# Fitting a nanobody to an IS200-like transposase domain

How can one binding surface cover aromatic rings while satisfying the charged groups beside them? That is the problem posed by the target, a transposase IS200-like domain-containing protein from Ignavibacteria, whose site mixes tyrosines and a tryptophan with lysines, arginines and aspartates.

Target sequence: MEQIHKCKSIRLKEYDYSQAGWYYITICTKDKMCLFGRVVNGKTILNKIGTIVKKHWEEIPKHFCHVELDEYVVMPNHLHGIIIINNVGVQNFEPQQNKFQHIIPKSLGSIIRAFKSSVTQWCNKNELKYFRWQRNYYEHIIRSKKSLYNIRQYIINNPLKWELDDEYSES

Starting nanobody: QVQLVESGGGLVQPRGSLRLSCAASGFISSITEISWYRQAPGKEREMVSTIIIQLDIENYSDSVKGRFTISRDNAKNTVYLHMNSLKPEDTAVYYCNAIARGLSPWGQGTQVTVSS

The two are predicted to dock like this:
């Protein structure tokens, strides 16, 4: 918890603005095992691990000052989310700023690695050592308002689509 | 109950090409995503490529990016993995996986062997 206040105090020295943007992220459990919970009546019901995944996802901006979150969903075996990497603290309208401070880059990969690691560490500490992520993650840069709308709708509707035929599967 | 059947594996020479098929049957309307995975001897199963059907978003692992292409034929309920510039490191059993109706079914796998 001490790390949260440290993030707010970070001064911008170097920032790689080539990474600014909106990113659609998918992270899966190893072998697509349903380790986060289940879906009931079009809504996710998260178990203990799933609840920690949700909590640690929501806390990403507290650890990375240039990061904001948009829509996300924790499904039984994967997570979809939108991460926004912002431009901060650099004015680009004066070419006479020959002594630019370097902007501290926080790669998307570093952010996702930290998130995945924090969940795994919690699971290990809490006797849930069977929990494993799939290696890596998937990203897609969002380049239009139309794409953003479609991705948001996909995320929002993911639980419903998971149970689209739920009535048929009931015995 | 979604069933997946992989086909198209075989023996191929380095730098060759191969097309794998993942045919889906059953309650296919519930499928939201289809992925290709592979497992080399003595290694863990790893993701190769995925397609999110509704969004038409394709993802590739770094090891296959630029060489493999995922595509689909909705009329045949089939997803393809087009593999080009094959390397011995691509030797593995290839599996398809779907996210569908509260389940993540796996196919039985198809062997791809790239000779040295």
């Amino acid at each position: 918890m001490e790390q949260i206040h440290k993030c707010k105090s970070i001064r911008l020295k170097e920032y790689d603005y080539s990474q600014a943007g909106w990113y659609y992220i998918t992270i899966c459990t190893k072998d697509k095992m349903c380790l986060f919970g289940r879906v009931v009546n079009g809504k996710t019901i998260l178990n203990k691990i799933g609840t920690i995944v949700k909590k640690h996802w929501e806390e990403i901006p507290k650890h990375f000052c240039h990061v904001e979150l948009d829509e996300y969903v924790v499904m039984p075996n994967h997570l979809h989310g939108i991460i926004i990497i912002n431009n901060v603290g650099v004015q680009n309208f004066e070419p006479q700023q020959n002594k630019f401070q370097h902007i501290i880059p926080k790669s998307l990969g570093s952010i996702i690695r930290a998130f995945k690691s924090s969940v795994t560490q919690w699971c290990n500490k809490n006797e849930l050592k069977y929990f494993r992520w799939q290696r890596n993650y998937y990203e897609h840069i969002i380049r239009s308002k139309k794409s953003l709308y479609n991705i948001r709708q996909y995320i929002i509707n993911n639980p419903l689509k998971w149970e689209l035929d739920d009535e048929y599967s009931e015995s | 109950q979604v069933q997946l059947v992989e086909s198209g594996g075989g023996l191929v020479q380095p730098r060759g090409s191969l097309r794998l098929s993942c045919a889906a049957s059953g309650f296919i309307s519930s499928i939201t995503e289809i992925s290709w995975y592979r497992q080399a001897p003595g290694k863990e199963r790893e993701m190769v490529s995925t397609i999110i059907i509704q969004l038409d978003i394709e993802n590739y692992s770094d090891s296959v990016k630029g060489r493999f292409t995922i595509s689909r034929d909705n009329a045949k309920n089939t997803v393809y993995l087009h593999m080009n510039s094959l390397k011995p490191e691509d030797t593995a059993v290839y599996y398809c996986n779907a996210i569908a109706r509260g389940l993540s079914p796996w196919g039985q796998g198809t062997q791809v062997t790239v000779s040295s």

All structures and binding outcomes here come from computation rather than measurement. Residues are numbered sequentially along each chain, not by an antibody scheme. Every substitution is in the nanobody, and each mutant is built on and compared with the template, the best design so far.

## Ser30Gln and Arg101His

Ser30 in CDR1 grazes target Asp165, while Arg101 in CDR3 rests against target Asp165 and Tyr168. What do Ser30Gln and Arg101His achieve?

The mutant ranks worse. Gln30 finds no lasting partner, and His101 hydrogen-bonds to the backbone of target Lys161. That bond apparently cannot replace the arginine's packing.

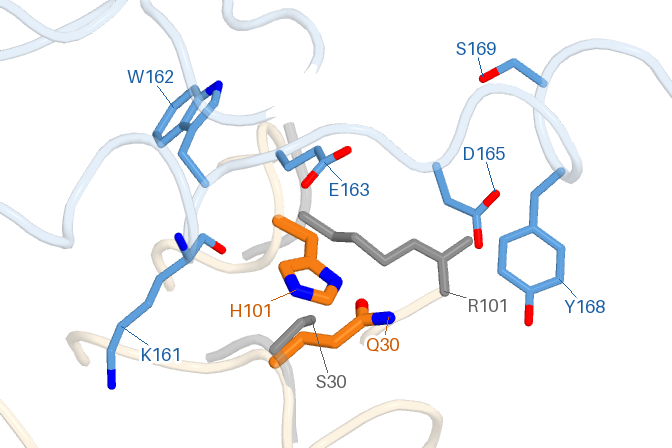
Arg101His and Ser30Gln near target Lys161, Asp165 and Tyr168, with old side chains gray, new ones orange and target residues blue. The close-ups each come from a single predicted structure, whose polar contacts are dashed; the text counts only contacts that most of the models share.

## Ile52Phe and Ile99Phe

Ile52 in CDR2 touches target Tyr24 and Tyr154, and Ile99 in CDR3 touches target Lys32, His78 and Trp162. Would phenylalanines suit these ring-lined spots?

The calculation strongly disfavors them and yields no reliable binding arrangement. One or both rings may be too bulky.

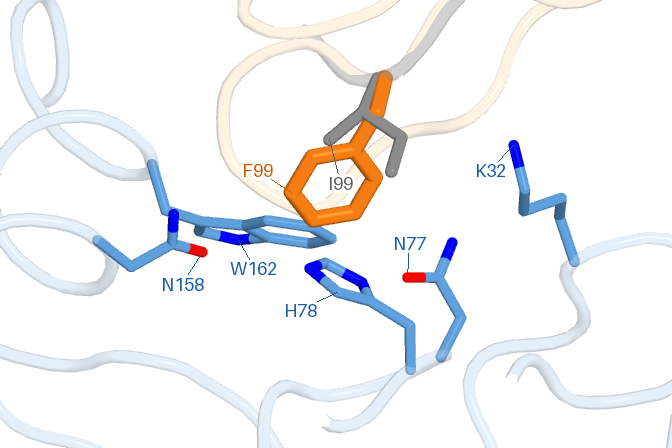
Ile99Phe superimposed on the template's pose, near target Lys32, His78 and Trp162.

## Asn97Leu and Ile99Thr

In CDR3, Asn97 hydrogen-bonds to target Lys32, which Ile99 also touches. What if Asn97Leu and Ile99Thr exchange their polar and nonpolar characters?

The ranking is essentially unchanged, and the template stays. Both new residues lie against that lysine, while binder Gly102 and Ser104 lose hydrogen bonds. The contacts do not explain why this costs so little.

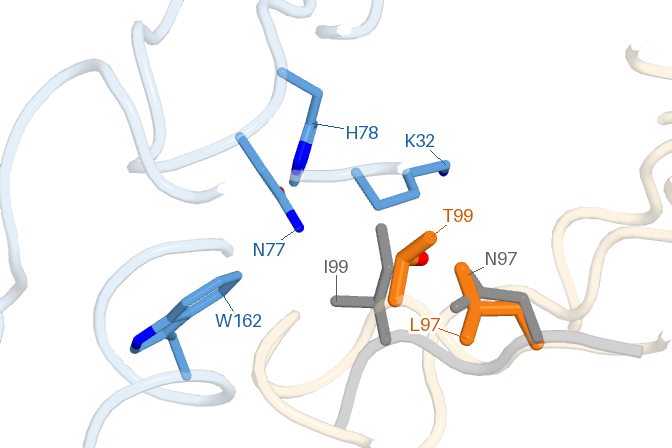
Ile99Thr and Asn97Leu beside target Lys32, Asn77 and Trp162.

## Gln54Glu and Ile99Gln

Gln54 in CDR2 lies on target Tyr154 and hydrogen-bonds to target Lys161, while Ile99 offers target Lys32 only hydrocarbon. How do Gln54Glu and Ile99Gln fare?

They bring a predicted gain and enter the template. Glu54 keeps the tyrosine contact and forms a salt bridge with target Lys161; Gln99 hydrogen-bonds to target Lys32 and Asn77. Better partners for the lysines probably help, though neither substitution can be credited alone.

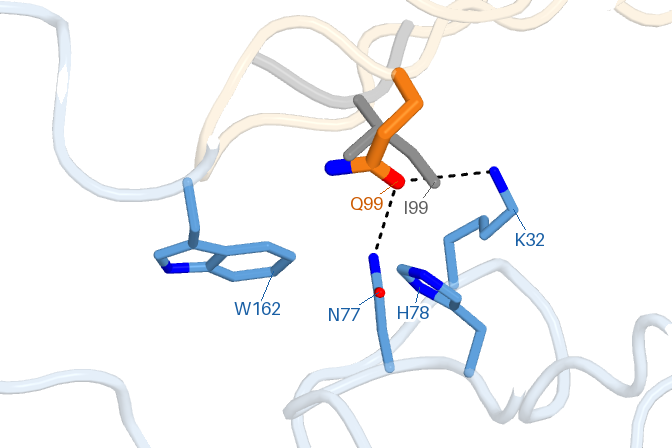
Ile99Gln among target Lys32, Asn77, His78 and Trp162.

## Glu33Gln and Ile52Asp

Glu33 in CDR1 hydrogen-bonds to target His80 and Tyr154, and Ile52 covers target Tyr24 and Tyr154. Can Glu33Gln and Ile52Asp usefully relocate the negative charge?

This mutant underperforms in silico. Gln33 loses both bonds and only brushes target Lys32, while Asp52 scarcely reaches the tyrosines. Either loss could account for the decline.

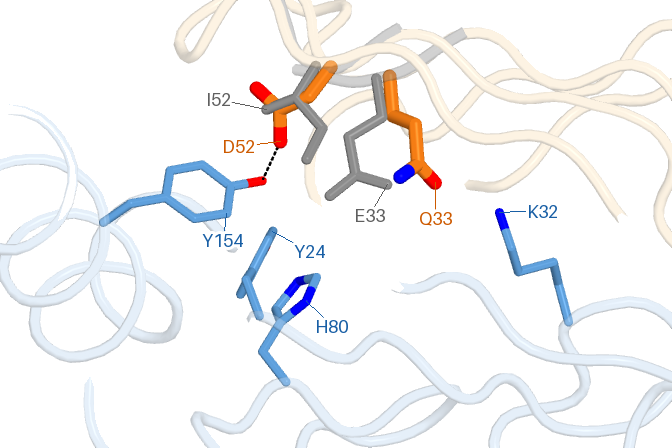
Ile52Asp and Glu33Gln with target Tyr24, Lys32, His80 and Tyr154.

## Ile57Val and Asn97Phe

Ile57 in CDR2 sits against target His140 and Ile151, and Asn97 bonds to target Lys32. What follows from shrinking one to valine and enlarging the other to phenylalanine?

The result is a predicted loss. Val57 reaches only the histidine, and Phe97 lies against the lysine without the hydrogen bond. Since leucine at 97 is tolerated in another pairing, the shorter valine or the ring's bulk may be responsible.

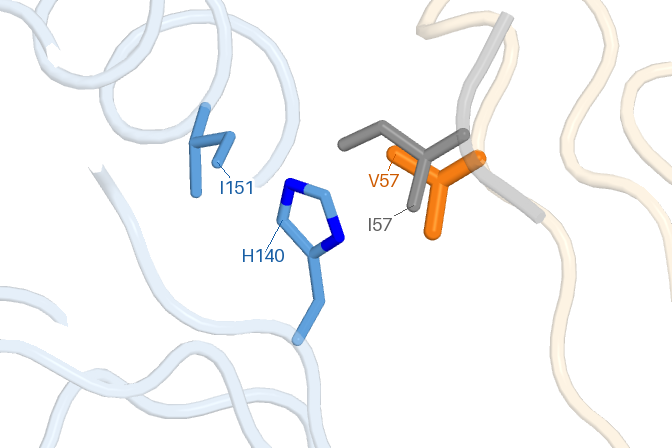
Ile57Val beside target His140 and Ile151.

## Phe27Tyr and Gly102Phe

Phe27 in CDR1 has no stable contact in this template, whereas Gly102 in CDR3 bonds backbone to backbone with target Trp162. Do Phe27Tyr and Gly102Phe add useful surface?

The pair ranks worse. Tyr27 remains unengaged, and Phe102 loses the backbone bond, merely skimming target Glu163 and Leu164. Glycine's small size may permit the close approach that bond needs.

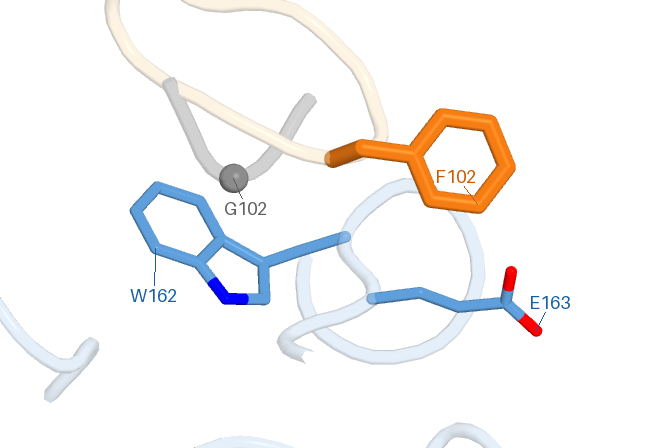
Gly102Phe next to target Trp162 and Glu163.

## Asn59Asp and Leu103Ile

Asn59 in CDR2 leans on target Tyr138, and Leu103 in CDR3 has no regular partner. How much do the size-preserving Asn59Asp and Leu103Ile matter?

The predicted loss is large, with no dependable pose to explain it. One possibility is repulsion between Asp59 and nearby target Glu139.

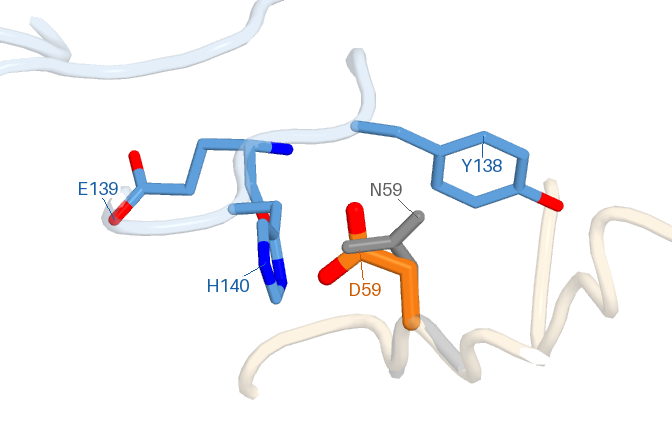
Asn59Asp overlaid on the template's pose, near target Tyr138, Glu139 and His140.

## Gln99Asn and Leu103Arg

Gln99 bonds to target Lys32 and Asn77, while Leu103 remains free. What happens when Gln99Asn shortens the amide and Leu103Arg adds a charge?

The mutant outperforms the template in silico and replaces it. Asn99 keeps the lysine bond and trades the other for packing against target Trp162; Arg103 only grazes target Trp162 and Tyr168. The shorter amide may fit more neatly, but its effect is not isolated.

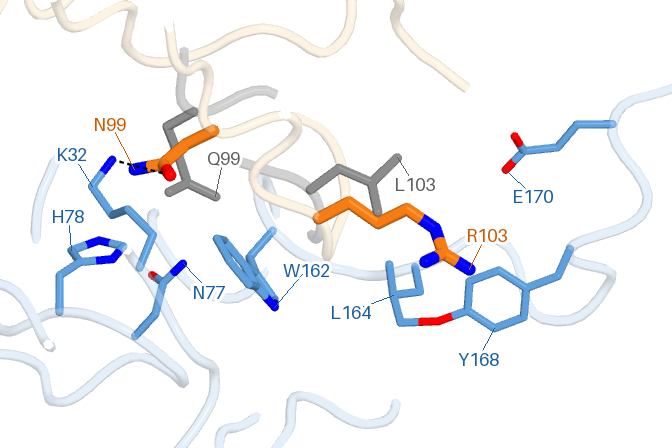
Gln99Asn and Leu103Arg with target Lys32, Asn77, Trp162 and Tyr168.

## Leu55Trp and Asn59Ile

Leu55 in CDR2 nestles against the target's helical Asn150, Ile151 and Tyr154, and Asn59 meets target Tyr138. Is the added hydrophobic surface of Leu55Trp and Asn59Ile welcome?

This mutant ranks far worse and cannot be placed with confidence. Tryptophan may crowd the helix, although losing the amide at 59 could also matter.

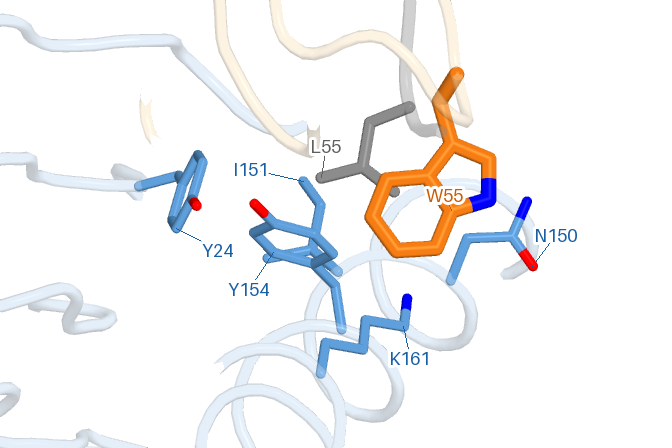
Leu55Trp superimposed on the template's pose, by target Asn150, Ile151 and Tyr154.

## Gly102Ala and Ser104Gly

Gly102 holds the backbone of target Trp162, while Ser104 touches target Lys32 and hydrogen-bonds to target Asn77. Can Gly102Ala and Ser104Gly move the glycine along CDR3?

The calculation disfavors the move. Ala102 brushes target Asp31 and Lys32, Gly104 disengages, and the pose shifts, with binder Glu33 losing its hydrogen bonds. The original loop residues probably help position the whole nanobody.

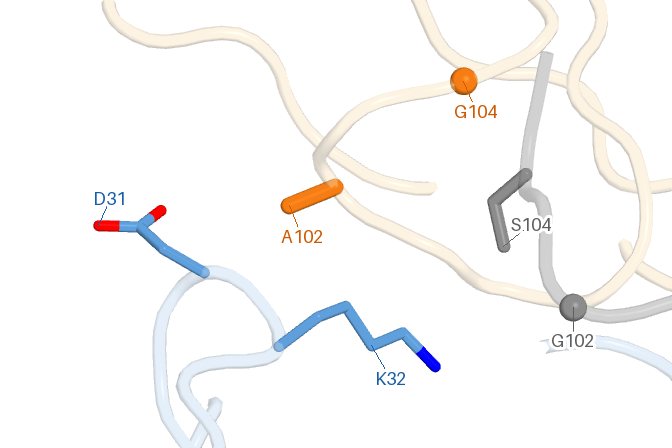
Ser104Gly and Gly102Ala near target Asp31 and Lys32, with the old binder overlaid on the new pose.

## Thr32Tyr and Ile52Tyr

Binder Thr32 in CDR1 contacts target Lys161, and Ile52 meets target Tyr24 and Tyr154. How does a tyrosine at each position perform?

The mutant underperforms by a wide margin in silico. Yet Tyr32 reaches target Tyr154, Lys161 and Trp162, and Tyr52 keeps its packing while bonding to target Thr26. Elsewhere, binder Arg45 and Ser49 lose backbone hydrogen bonds to target Gln134 and Tyr138, suggesting that the rings fit at the framework's expense.

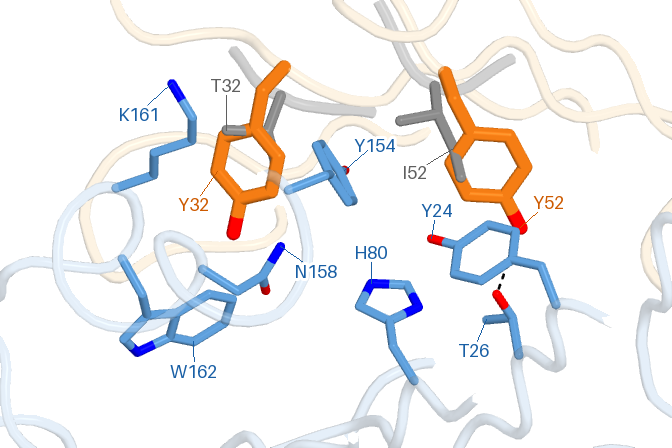
Thr32Tyr and Ile52Tyr among target Tyr24, Thr26, Tyr154, Lys161 and Trp162.

## Ile52Leu and Leu55Val

Ile52 and Leu55 share the patch around target Tyr154. Does it accept Ile52Leu and Leu55Val, which keep both side chains aliphatic?

A large predicted loss follows, and no trustworthy pose emerges. Branching and length may matter here as much as hydrophobicity.

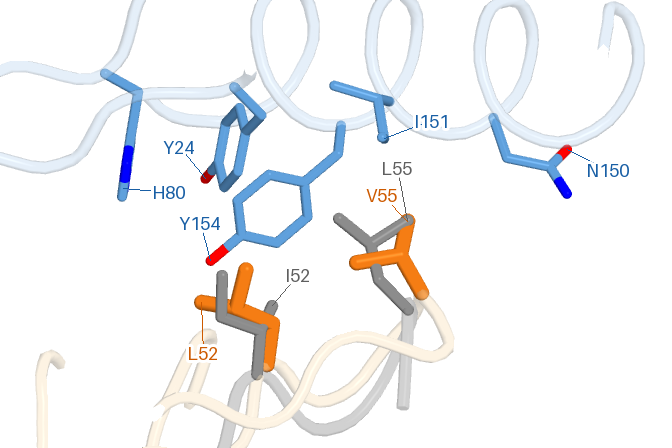
Leu55Val and Ile52Leu with target Tyr24, Ile151 and Tyr154.

## Asn59Tyr and Asn99Ser

Asn59 touches target Tyr138, while Asn99 bonds to target Lys32 and rests on target Trp162. What do Asn59Tyr and Asn99Ser offer?

Together they rank worse. Tyr59 extends its contact to target Glu139, and Ser99 keeps only the lysine bond. Binder Arg45 and Ser49 again lose their backbone bonds, which may outweigh the added packing.

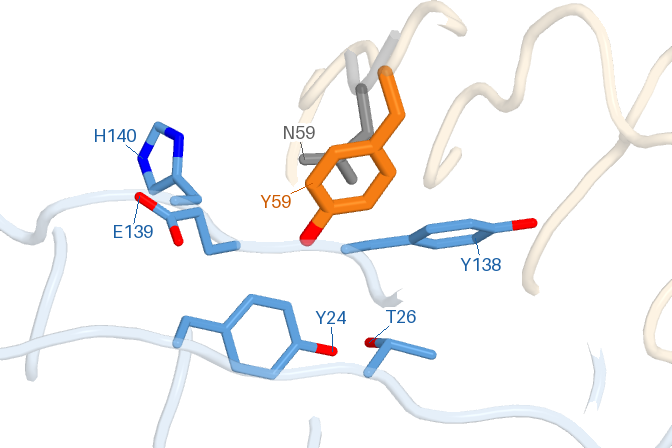
Asn59Tyr beside target Tyr138, Glu139 and His140.

## Glu54Trp and Asn99Phe

Glu54 pairs with target Lys161 and Asn99 with target Lys32, each beside an aromatic ring. Could Glu54Trp and Asn99Phe exploit those rings instead?

The mutant is heavily disfavored by the calculation, and its placement is uncertain. Added bulk and the removal of the lysines' polar partners are both plausible causes.

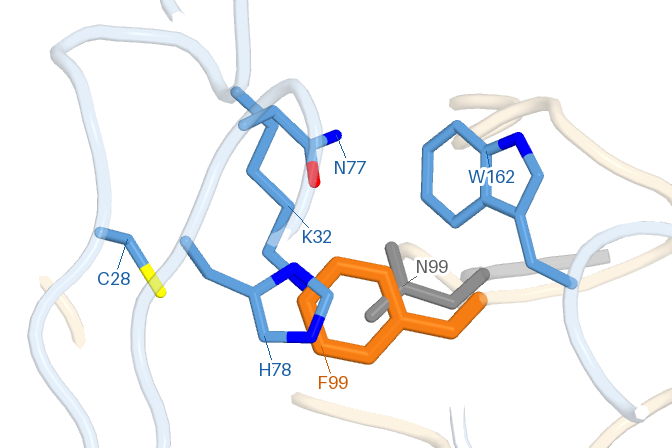
Asn99Phe near target Lys32, His78 and Trp162.

## Ile57Leu and Ser104Pro

Ile57 contacts target Tyr24, His140 and Ile151, and Ser104 engages target Lys32 and Asn77. What comes of Ile57Leu with the stiffening Ser104Pro?

The pair ranks far worse. Leu57 keeps the same neighbors, but Pro104 disengages, the pose shifts, and binder Asn99 and Gly102 lose their hydrogen bonds. Proline may distort CDR3, though it is not tested alone.

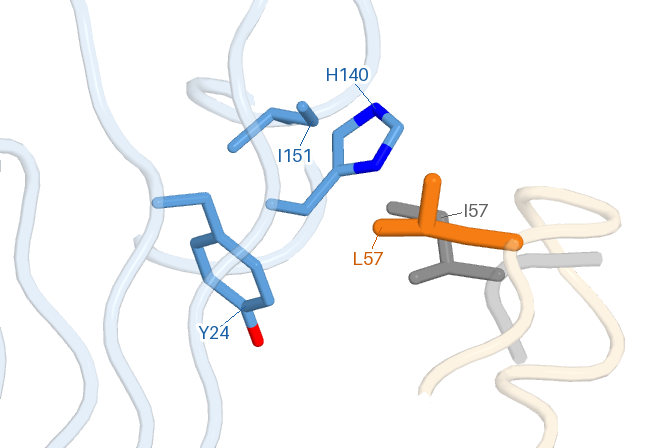
Ile57Leu against target Tyr24, His140 and Ile151.

## Ala100Gly and Arg103Ser

In CDR3, Ala100 makes no persistent contact, and Arg103 skims target Trp162 and Tyr168. Does trimming them with Ala100Gly and Arg103Ser change anything?

The calculation favors this mutant, which becomes the template. Both new residues only brush target Trp162, and binder Met47 gains contact with target Tyr137. These contacts explain little; perhaps the trimmed loop settles more easily.

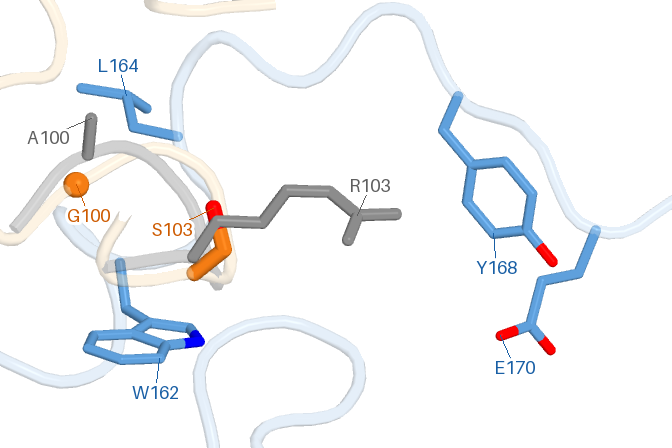
Arg103Ser and Ala100Gly near target Trp162, Leu164 and Tyr168.

## Asn99Ile and Ser103Leu

Asn99 bonds to target Lys32, and Ser103 lightly touches target Trp162. How do the starting residues, restored by Asn99Ile and Ser103Leu, fare in this altered loop?

They produce a large predicted loss. Ile99 now lies against target Cys28 and Tyr138, Leu103 has no stable partner, and binder Gly102 loses its backbone bond. The more hydrophobic loop seems to settle differently.

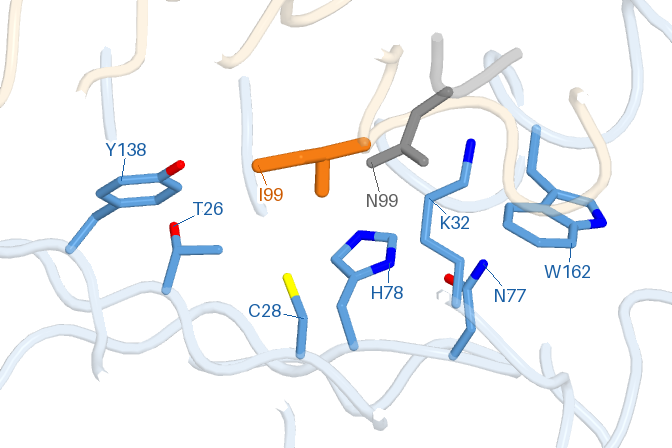
Asn99Ile among target Cys28, Lys32, Tyr138 and Trp162.

## What this target wants from a binder

The best design carries Gln54Glu, Ile99Asn, Ala100Gly and Leu103Ser. It ranks far better than the start, with a confidently predicted interface.

Its sequence: QVQLVESGGGLVQPRGSLRLSCAASGFISSITEISWYRQAPGKEREMVSTIIIELDIENYSDSVKGRFTISRDNAKNTVYLHMNSLKPEDTAVYYCNANGRGSSPWGQGTQVTVSS

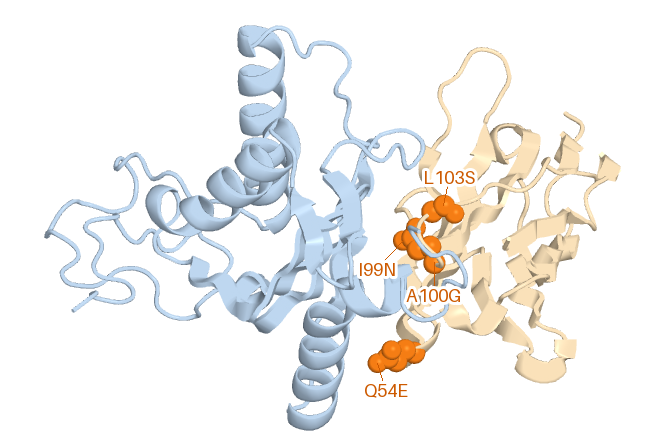
The final complex, with the target pale blue, the binder pale orange and side chains that differ from the start as orange spheres.

Because substitutions come in pairs, preferences at single positions are inferences. Over target Tyr24, Ile151 and Tyr154, the predictions favor the particular aliphatic shapes of binder Ile52, Leu55 and Ile57. Beside that patch they favor acids: Glu33 for target His80 and Tyr154, and Glu54 for target Lys161.

In CDR3, they favor compact polar residues, with Asn97, Asn99 and Ser104 around target Lys32 and Asn77, small residues at 100 and 103, and Gly102 against the backbone of target Trp162. The framework also participates, with Glu44 and Arg45 pairing with target Lys30 and Asp31, while Met47 and Ser49 join CDR2's Asn59 at target Tyr138.

The predictions argue against adding aromatic bulk, reshaping the aliphatic cluster or replacing Gly102 and Ser104. They favor preserving the backbone hydrogen bonds over gaining side-chain contacts at their expense.